The target was the bifunctional (p)ppGpp synthase/hydrolase RelA from Cardinium.

Target sequence: MCYQYRDIRVVQVKLADRLHNMRTLSARKPADQQRIAKETLTFYIPWGKSHKAPPQWLAEMQRICEGIIVKQL

Starting minibinder sequence: MREHVVVPMFRRAARDIAEGRGEAGREIRAELRRMGPVLVSLEDSAEEALAVARRLGPDVVRRDRSGLPTAAASPSDVVYVVVDLLQ

Modelled complex:
């Protein structure tokens, strides 16, 4: 039921929340940074692409996530 | 048709976006408003947020049940936001 109520503006709100968290991620514990980056790459970015999220939001989130993952290598 | 949806968010992000705090909060608030959604209330529980949304008198009140994770590390970092889905 819930997924069948796909409202693009709800998607935009959830992505706005995530984008803000990505922009302020450096204040979080390292384990949280890893968890949040993985969630963003795995769930949020694909979800945003399929729901016409602003491309610049998705690109910024991708860049931040890649920086976090590279630092752990 | 006027719709309000209750959305779980990370407390600090919701506050910053709703109030336009800092450059990040202000920019995201402005982009959301151009797209339609407006964050009208932040509540500590889903029930409180639903009660607020109903009192505002829209045609539809619903709760986001996407199940997508928030950035919160604990339940106390979650806030329930009443979102007006402007037409």
């Amino acid at each position: 039921m819930c997924y069948q109520y796909r409202d693009i503006r709800v998607v935009q709100v959830k992505l706005a929340d995530r984008l803000h968290n990505m922009r302020t991620l450096s204040a979080r514990k390292p384990a949280d940074q890893q968890r949040i980056a993985k969630e963003t790459l795995t769930f949020y970015i694909p979800w945003g692409k399929s729901h016409k999220a602003p491309p610049q939001w998705l690109a910024e989130m991708q860049r931040i996530c890649e920086g976090i993952i590279v630092k752990q290598l | 048709m006027r719709e309000h949806v209750v959305v779980p968010m990370f407390r600090r992000a919701a506050r910053d976006i709703a109030e336009g705090r800092g450059e990040a909060g202000r920019e995201i608030r402005a982009e959301l408003r151009r797209m339609g959604p407006v964050l009208v209330s932040l509540e500590d529980s889903a029930e409180e947020a639903l009660a607020v949304a109903r009192r505002l008198g829209p045609d539809v009140v619903r709760r986001d049940r996407s199940g997508l994770p928030t950035a919160a590390a604990s339940p106390s970092d979650v806030v329930y936001v009443v979102v007006d889905l402007l037409q």

All structures and binding effects were predicted by computer rather than measured.

## Variant 1

The binder substitutions Met9Asn, Ser66Met and Leu86Tyr were together predicted to weaken binding relative to the starting design, which remained the current lead. Asn9 still lay against target Asp17, and Met66 reached from a loop to target Phe43 and Trp47. However, binder residue 86 lost its backbone hydrogen bond to target Arg9, as did binder Ala71 to target Arg28. These losses may have outweighed the new hydrophobic contacts.

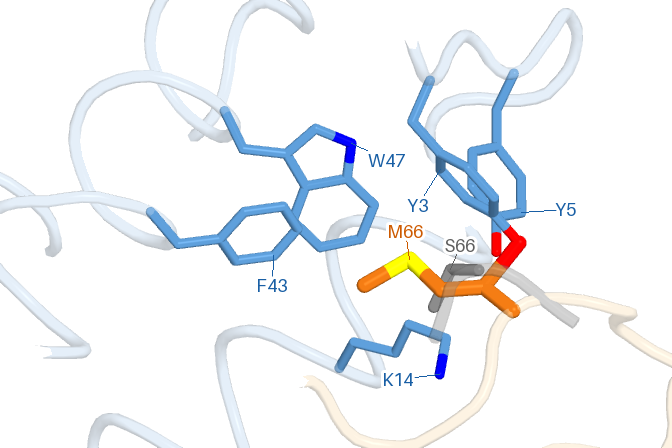
Ser66Met is shown with the old side chain in gray, the new one in orange, and target residues including Lys14, Phe43 and Trp47 in blue. Each close-up shows one of several predicted models, with close polar atoms joined by dashes; only those that persist from model to model count as bonds in the text.

## Variant 2

With Met9His alone, in the binder's first strand, computed binding went down. Histidine kept the contact with target Asp17, but neighboring binder Pro8 lost its backbone hydrogen bond to target Lys14. A rigid, polar ring probably fitted less well than flexible, nonpolar methionine.

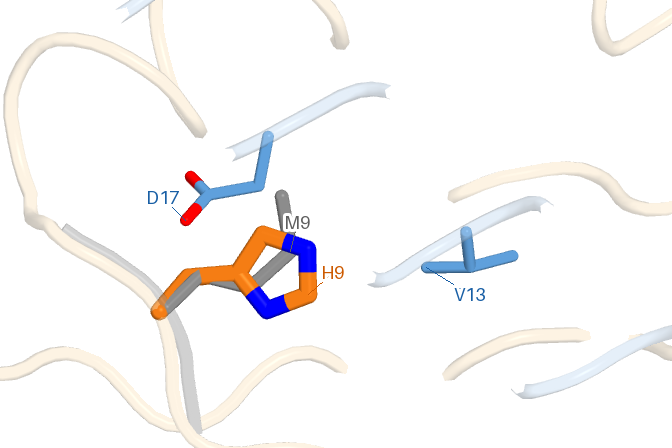
Met9His is shown beside target Val13 and Asp17.

## Variant 3

Met9Leu with Gly25Ala was predicted to boost binding, and this variant became the current lead. Where methionine had met only target Asp17, leucine also touched target Val13 and Lys14, suggesting that its branched side chain suited their aliphatic carbons. Ala25, in the second helix, only grazed target His20, as glycine had, but may have steadied that helix. Binder Ala14 and Ala24 also gained backbone hydrogen bonds to target Asp17 and Arg23, respectively. Either substitution could have contributed.

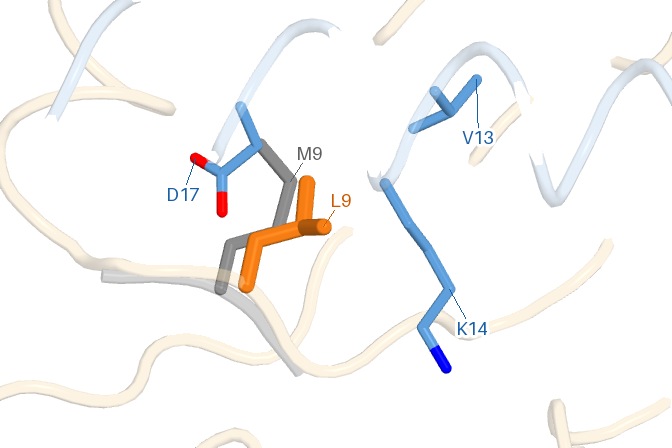
Met9Leu is shown with target Val13, Lys14 and Asp17.

## Variant 4

Ile28Ser and Ala73Pro made the design far less likely to bind, by the model. No reliable bound arrangement emerged, so only the old contacts offered clues. Binder Ile28 had rested against target Ala16, Leu19 and Trp57, a hydrophobic patch that small, polar serine would cover poorly. Binder Ala73 had hardly touched the target, although proline could have distorted its loop.

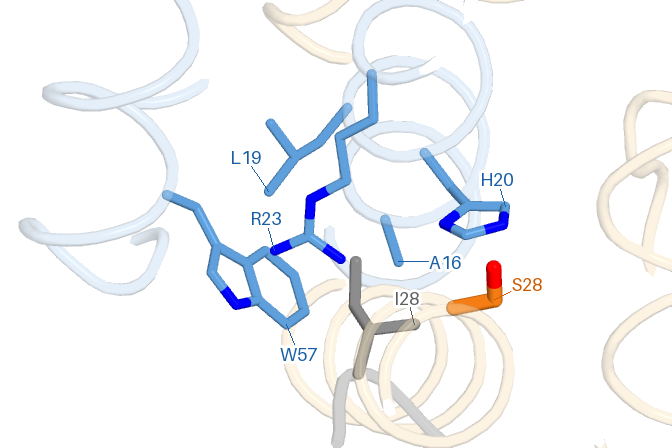
Ile28Ser is laid onto the earlier design's pose, near target Ala16, Leu19 and Trp57.

## Variant 5

When Phe10Tyr was paired with Pro37Gly, computed binding fell sharply. Again the binder could not be placed with confidence. In the current lead, Phe10 contacted target Asp17, Arg18 and Asn21, while Pro37, in the second strand, lay against target Arg9 and Val13. Tyrosine added a hydroxyl to accommodate, and glycine removed a side chain and freed the backbone; this variant could not separate their effects.

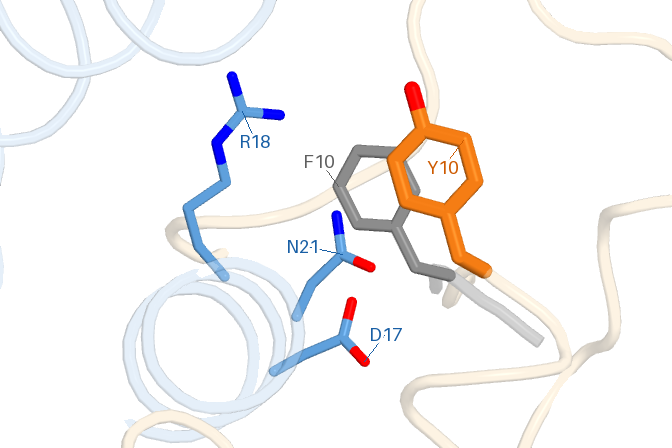
Phe10Tyr is superimposed on the earlier design's pose, beside target Asp17, Arg18 and Asn21.

## Variant 6

The modelled interaction got stronger with Leu9Met, Pro37Val and Ala71Val, and all three were carried forward. Binder Ala71 had made no stable contact, whereas the larger valine reached from its loop to target Ile36, a plausible hydrophobic gain. Val37 kept target Arg9 but lost target Val13, while nearby binder Met35 and Gly36 gained backbone hydrogen bonds to that arginine. The restored Met9 touched target Val13 and Asp17 but not Lys14. No single substitution could be credited.

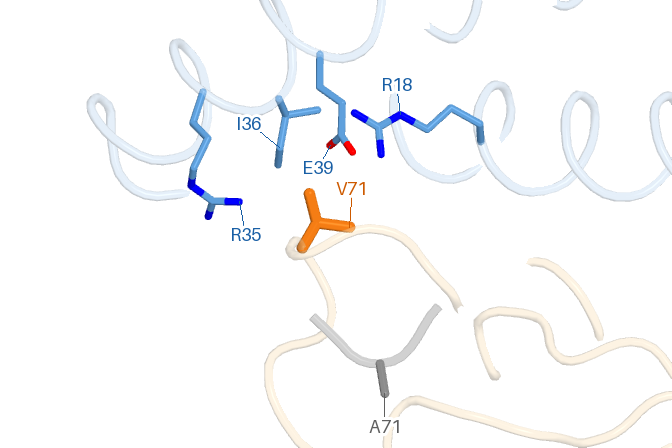
Ala71Val is shown near target Arg18, Arg35, Ile36 and Glu39, with the old binder laid onto the new pose.

## Variant 7

On its own, Phe10Tyr left computed binding about the same and was not adopted. Tyrosine kept the backbone hydrogen bond to target Asp17 and the contact with target Asn21, though it no longer packed against the aspartate. This tolerance pointed to Pro37Gly as the likelier problem in variant 5, although the surrounding sequence had since changed.

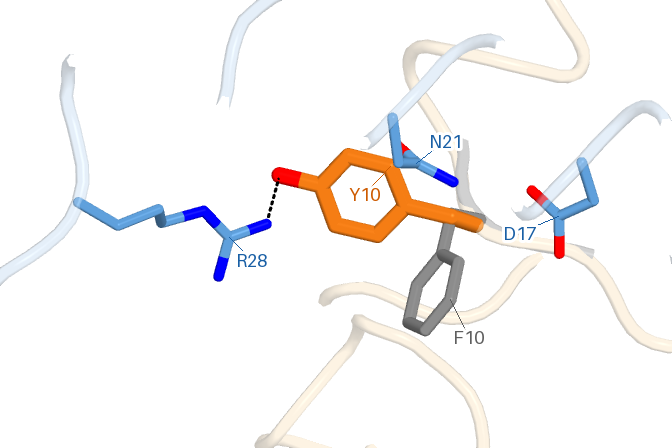
Phe10Tyr is shown with target Asp17, Asn21 and Arg28.

## Variant 8

Ala25Leu, Asp64Glu and Leu86Ile were predicted to diminish binding. Binder Asp64, in a loop, had formed a salt bridge with target Lys14; glutamate lost it, perhaps because the longer side chain misplaced the charge. Leu25 settled against target His20, while binder Ile28 traded that histidine for target Leu19. Ile86 preserved the backbone hydrogen bond to target Arg9.

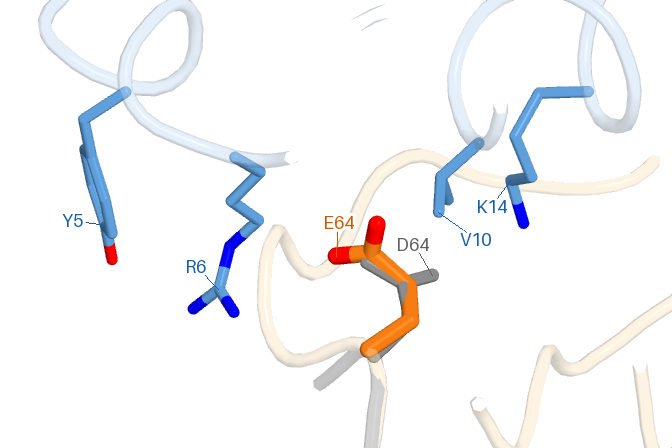
Asp64Glu is shown among target Tyr5, Arg6, Val10 and Lys14.

## Variant 9

With Val7Thr, Ile28Gln and Arg62Trp, the modelled interaction became much weaker. The binder shifted, and neither Thr7 nor Trp62 held a stable contact, so removing the like-charge pairing of binder Arg62 with target Arg6 brought no net benefit. Gln28 hydrogen-bonded to the backbone of target Ala16 and kept target Trp57, but lost target His20. As with serine, a polar side chain here may have suited the hydrophobic surface poorly.

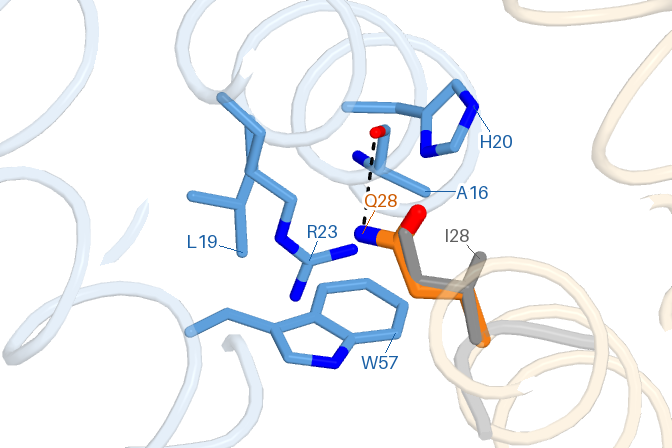
Ile28Gln is shown near target Ala16, His20 and Trp57.

## Variant 10

Ala13Leu, Ile17Phe and Met35Leu were predicted to weaken binding greatly. In the binder's first helix, Leu13 exchanged target Asp17 for Asn21, and Phe17 spread from target Ala16 onto Asp17 and His20. Binder Phe10 lost its backbone hydrogen bond to target Asp17, possibly through crowding by these larger side chains. Leu35 kept target Gln12 but lost target Pro54 and the backbone hydrogen bond to target Arg9.

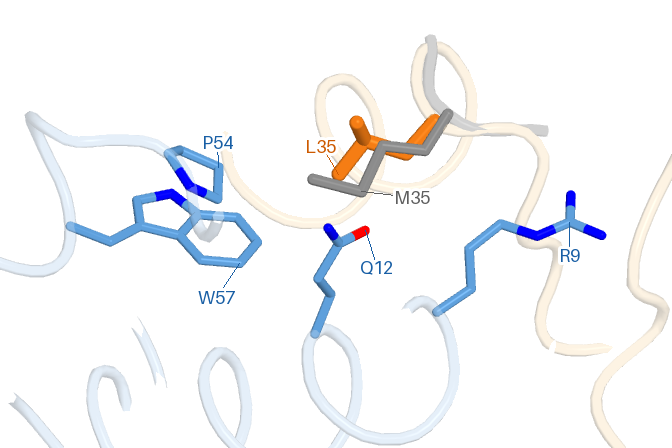
Met35Leu is shown with target Arg9, Gln12, Pro54 and Trp57.

## Variant 11

Phe10Met alone was predicted to strengthen binding and entered the current lead. Methionine made the same contacts as phenylalanine, with target Asp17 and Asn21. The gains appeared in a binder loop: Ser66 packed against target Tyr5, Gly67 formed a backbone hydrogen bond to target Lys14, and Thr70 hydrogen-bonded to target Arg18. A slimmer, flexible side chain may have let this loop settle better than either aromatic ring did.

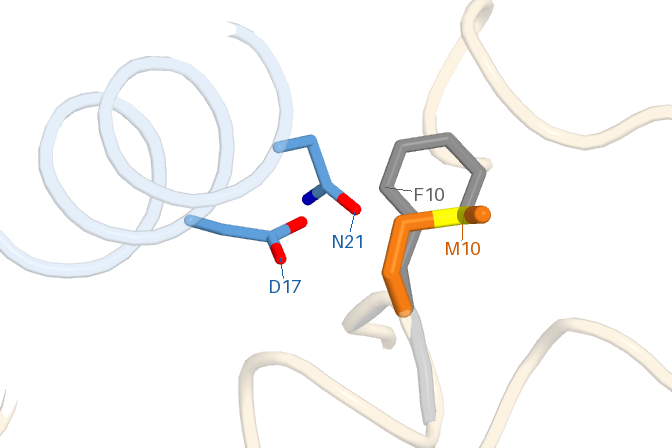
Phe10Met is shown beside target Asp17 and Asn21.

## Variant 12

The charge reversal Glu27Lys, in the binder's second helix, made little difference to computed binding and was not kept. Glutamate had only skimmed target Arg23, Gln56 and Trp57, and lysine found no lasting partner, so there was apparently little to lose.

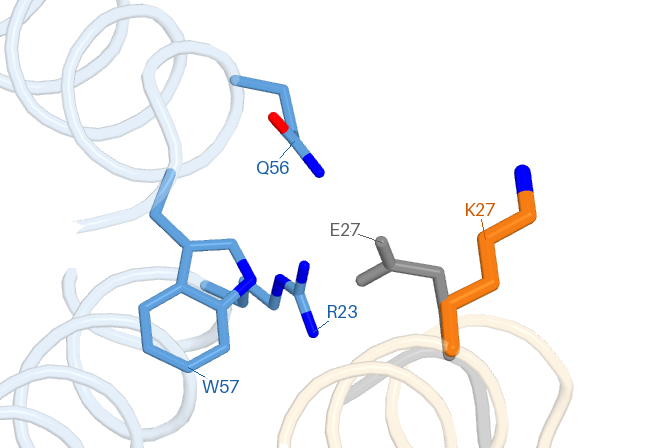
Glu27Lys is shown with target Arg23, Gln56 and Trp57.

## Variant 13

Val83Arg, in the fourth strand, left the design much less likely to bind, by the model. Valine had only brushed target Val13, and arginine made no stable contact. Nevertheless, the binder moved, and its Met9 contact and Met10 backbone hydrogen bond with target Asp17 were lost. The long, charged side chain may have disturbed the packing behind the interface.

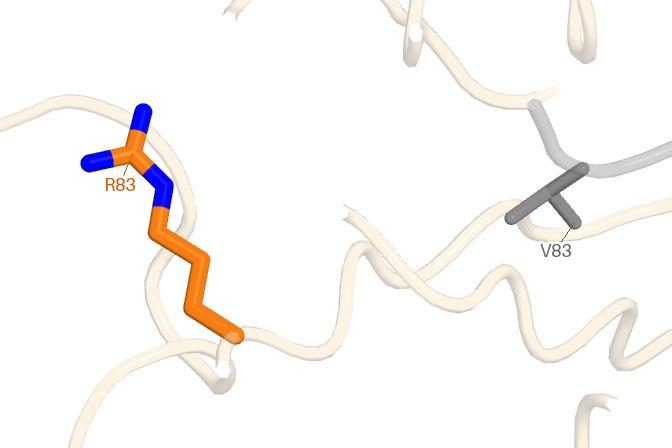
Val83Arg is shown with the old binder laid onto the new pose and no target residue close enough to draw.

## Variant 14

After Met35Ile, the modelled interaction was essentially unchanged, and the current lead stood. Isoleucine gave up target Pro54 but lay against target Arg9 and Gln12. Unlike Leu35 in variant 10, it retained the backbone hydrogen bond to that arginine, which may have mattered more than side-chain shape.

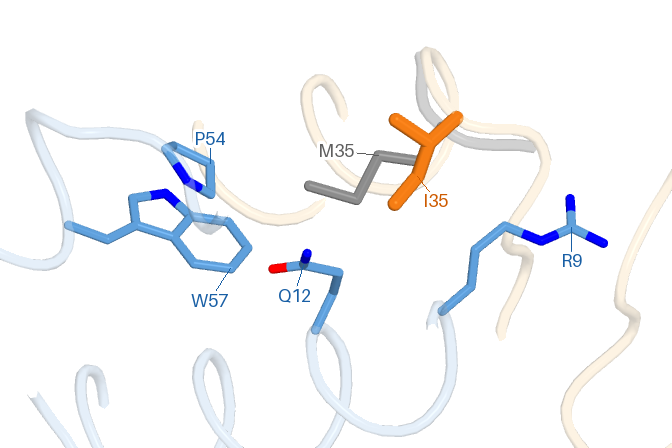
Met35Ile is shown among target Arg9, Gln12, Pro54 and Trp57.

## Variant 15

Pro8Ile, in the first strand, left computed binding about level and was set aside. Both side chains made only glancing contact with target Lys14. Binder Asp64 lost target Val10 and binder Ser66 lost target Tyr5; the contacts did not explain why this cost so little.

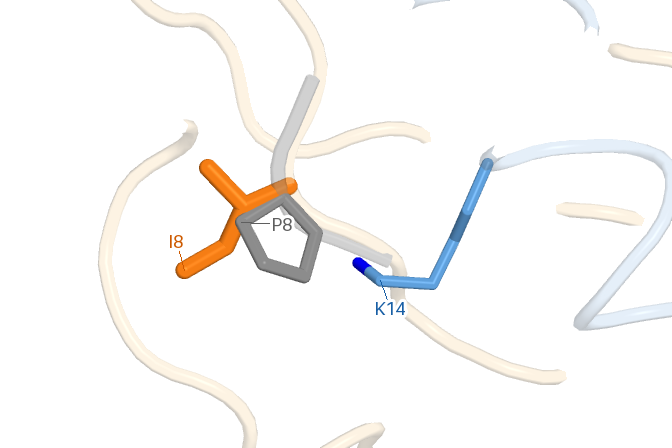
Pro8Ile is shown beside target Lys14.

## Variant 16

Glu31Arg, Leu32His and Arg65Asp were predicted to diminish binding severely. The binder shifted, with Arg31 losing target Pro54, and His32 keeping target Val13 but losing Gln12 and Trp57. Asp65, in a loop, scarcely reached target Lys14. Placing polar histidine on the second helix's hydrophobic face was a plausible cause, though it was not tested alone.

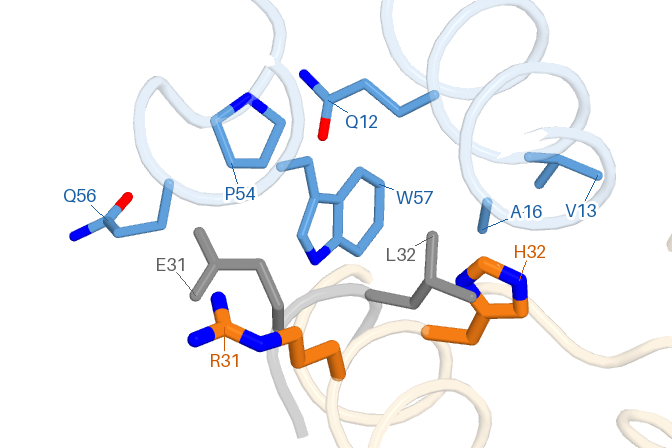
Leu32His and Glu31Arg are shown near target Gln12, Val13, Pro54 and Trp57.

## The resulting design

Variant 11 was the best design overall and was predicted to bind far more strongly than the start. It carried Phe10Met, Gly25Ala, Pro37Val and Ala71Val.

Final sequence: MREHVVVPMMRRAARDIAEGRGEAAREIRAELRRMGVVLVSLEDSAEEALAVARRLGPDVVRRDRSGLPTVAASPSDVVYVVVDLLQ

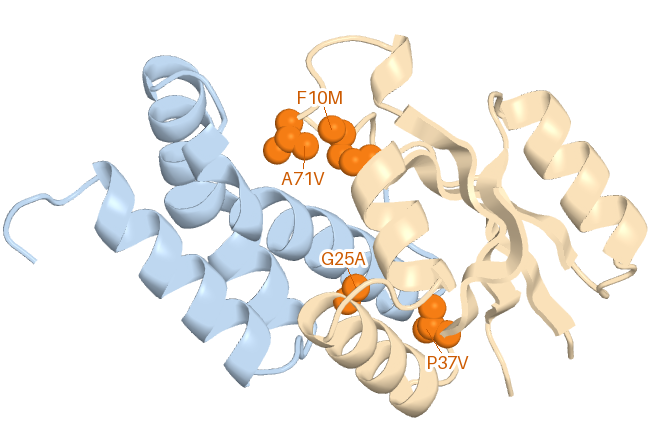
The final complex is shown with the target in pale blue, the binder in pale orange, and side chains that differ from the start as orange spheres.

The predictions favored nonpolar binder side chains along the target helix bearing Val13, Asp17 and Asn21: methionine or leucine at position 9, and methionine over an aromatic ring at 10. They also favored hydrophobic Ile28 and Leu32 against target Trp57, and methionine or isoleucine at 35. Val37 and Val71, against target Arg9 and Ile36, were supported only as part of a group. Polar anchors surrounded this packing: backbone hydrogen bonds from binder residue 10 to target Asp17 and from 35, 36 and 86 to target Arg9, and a salt bridge from binder Asp64 to target Lys14.

In the binder, the predictions most clearly disfavored histidine at 9 and arginine at 83. Combined substitutions also argued, less directly, against polar residues at 28 and 32, glycine at 37, glutamate at 64, and added bulk at 13 and 17.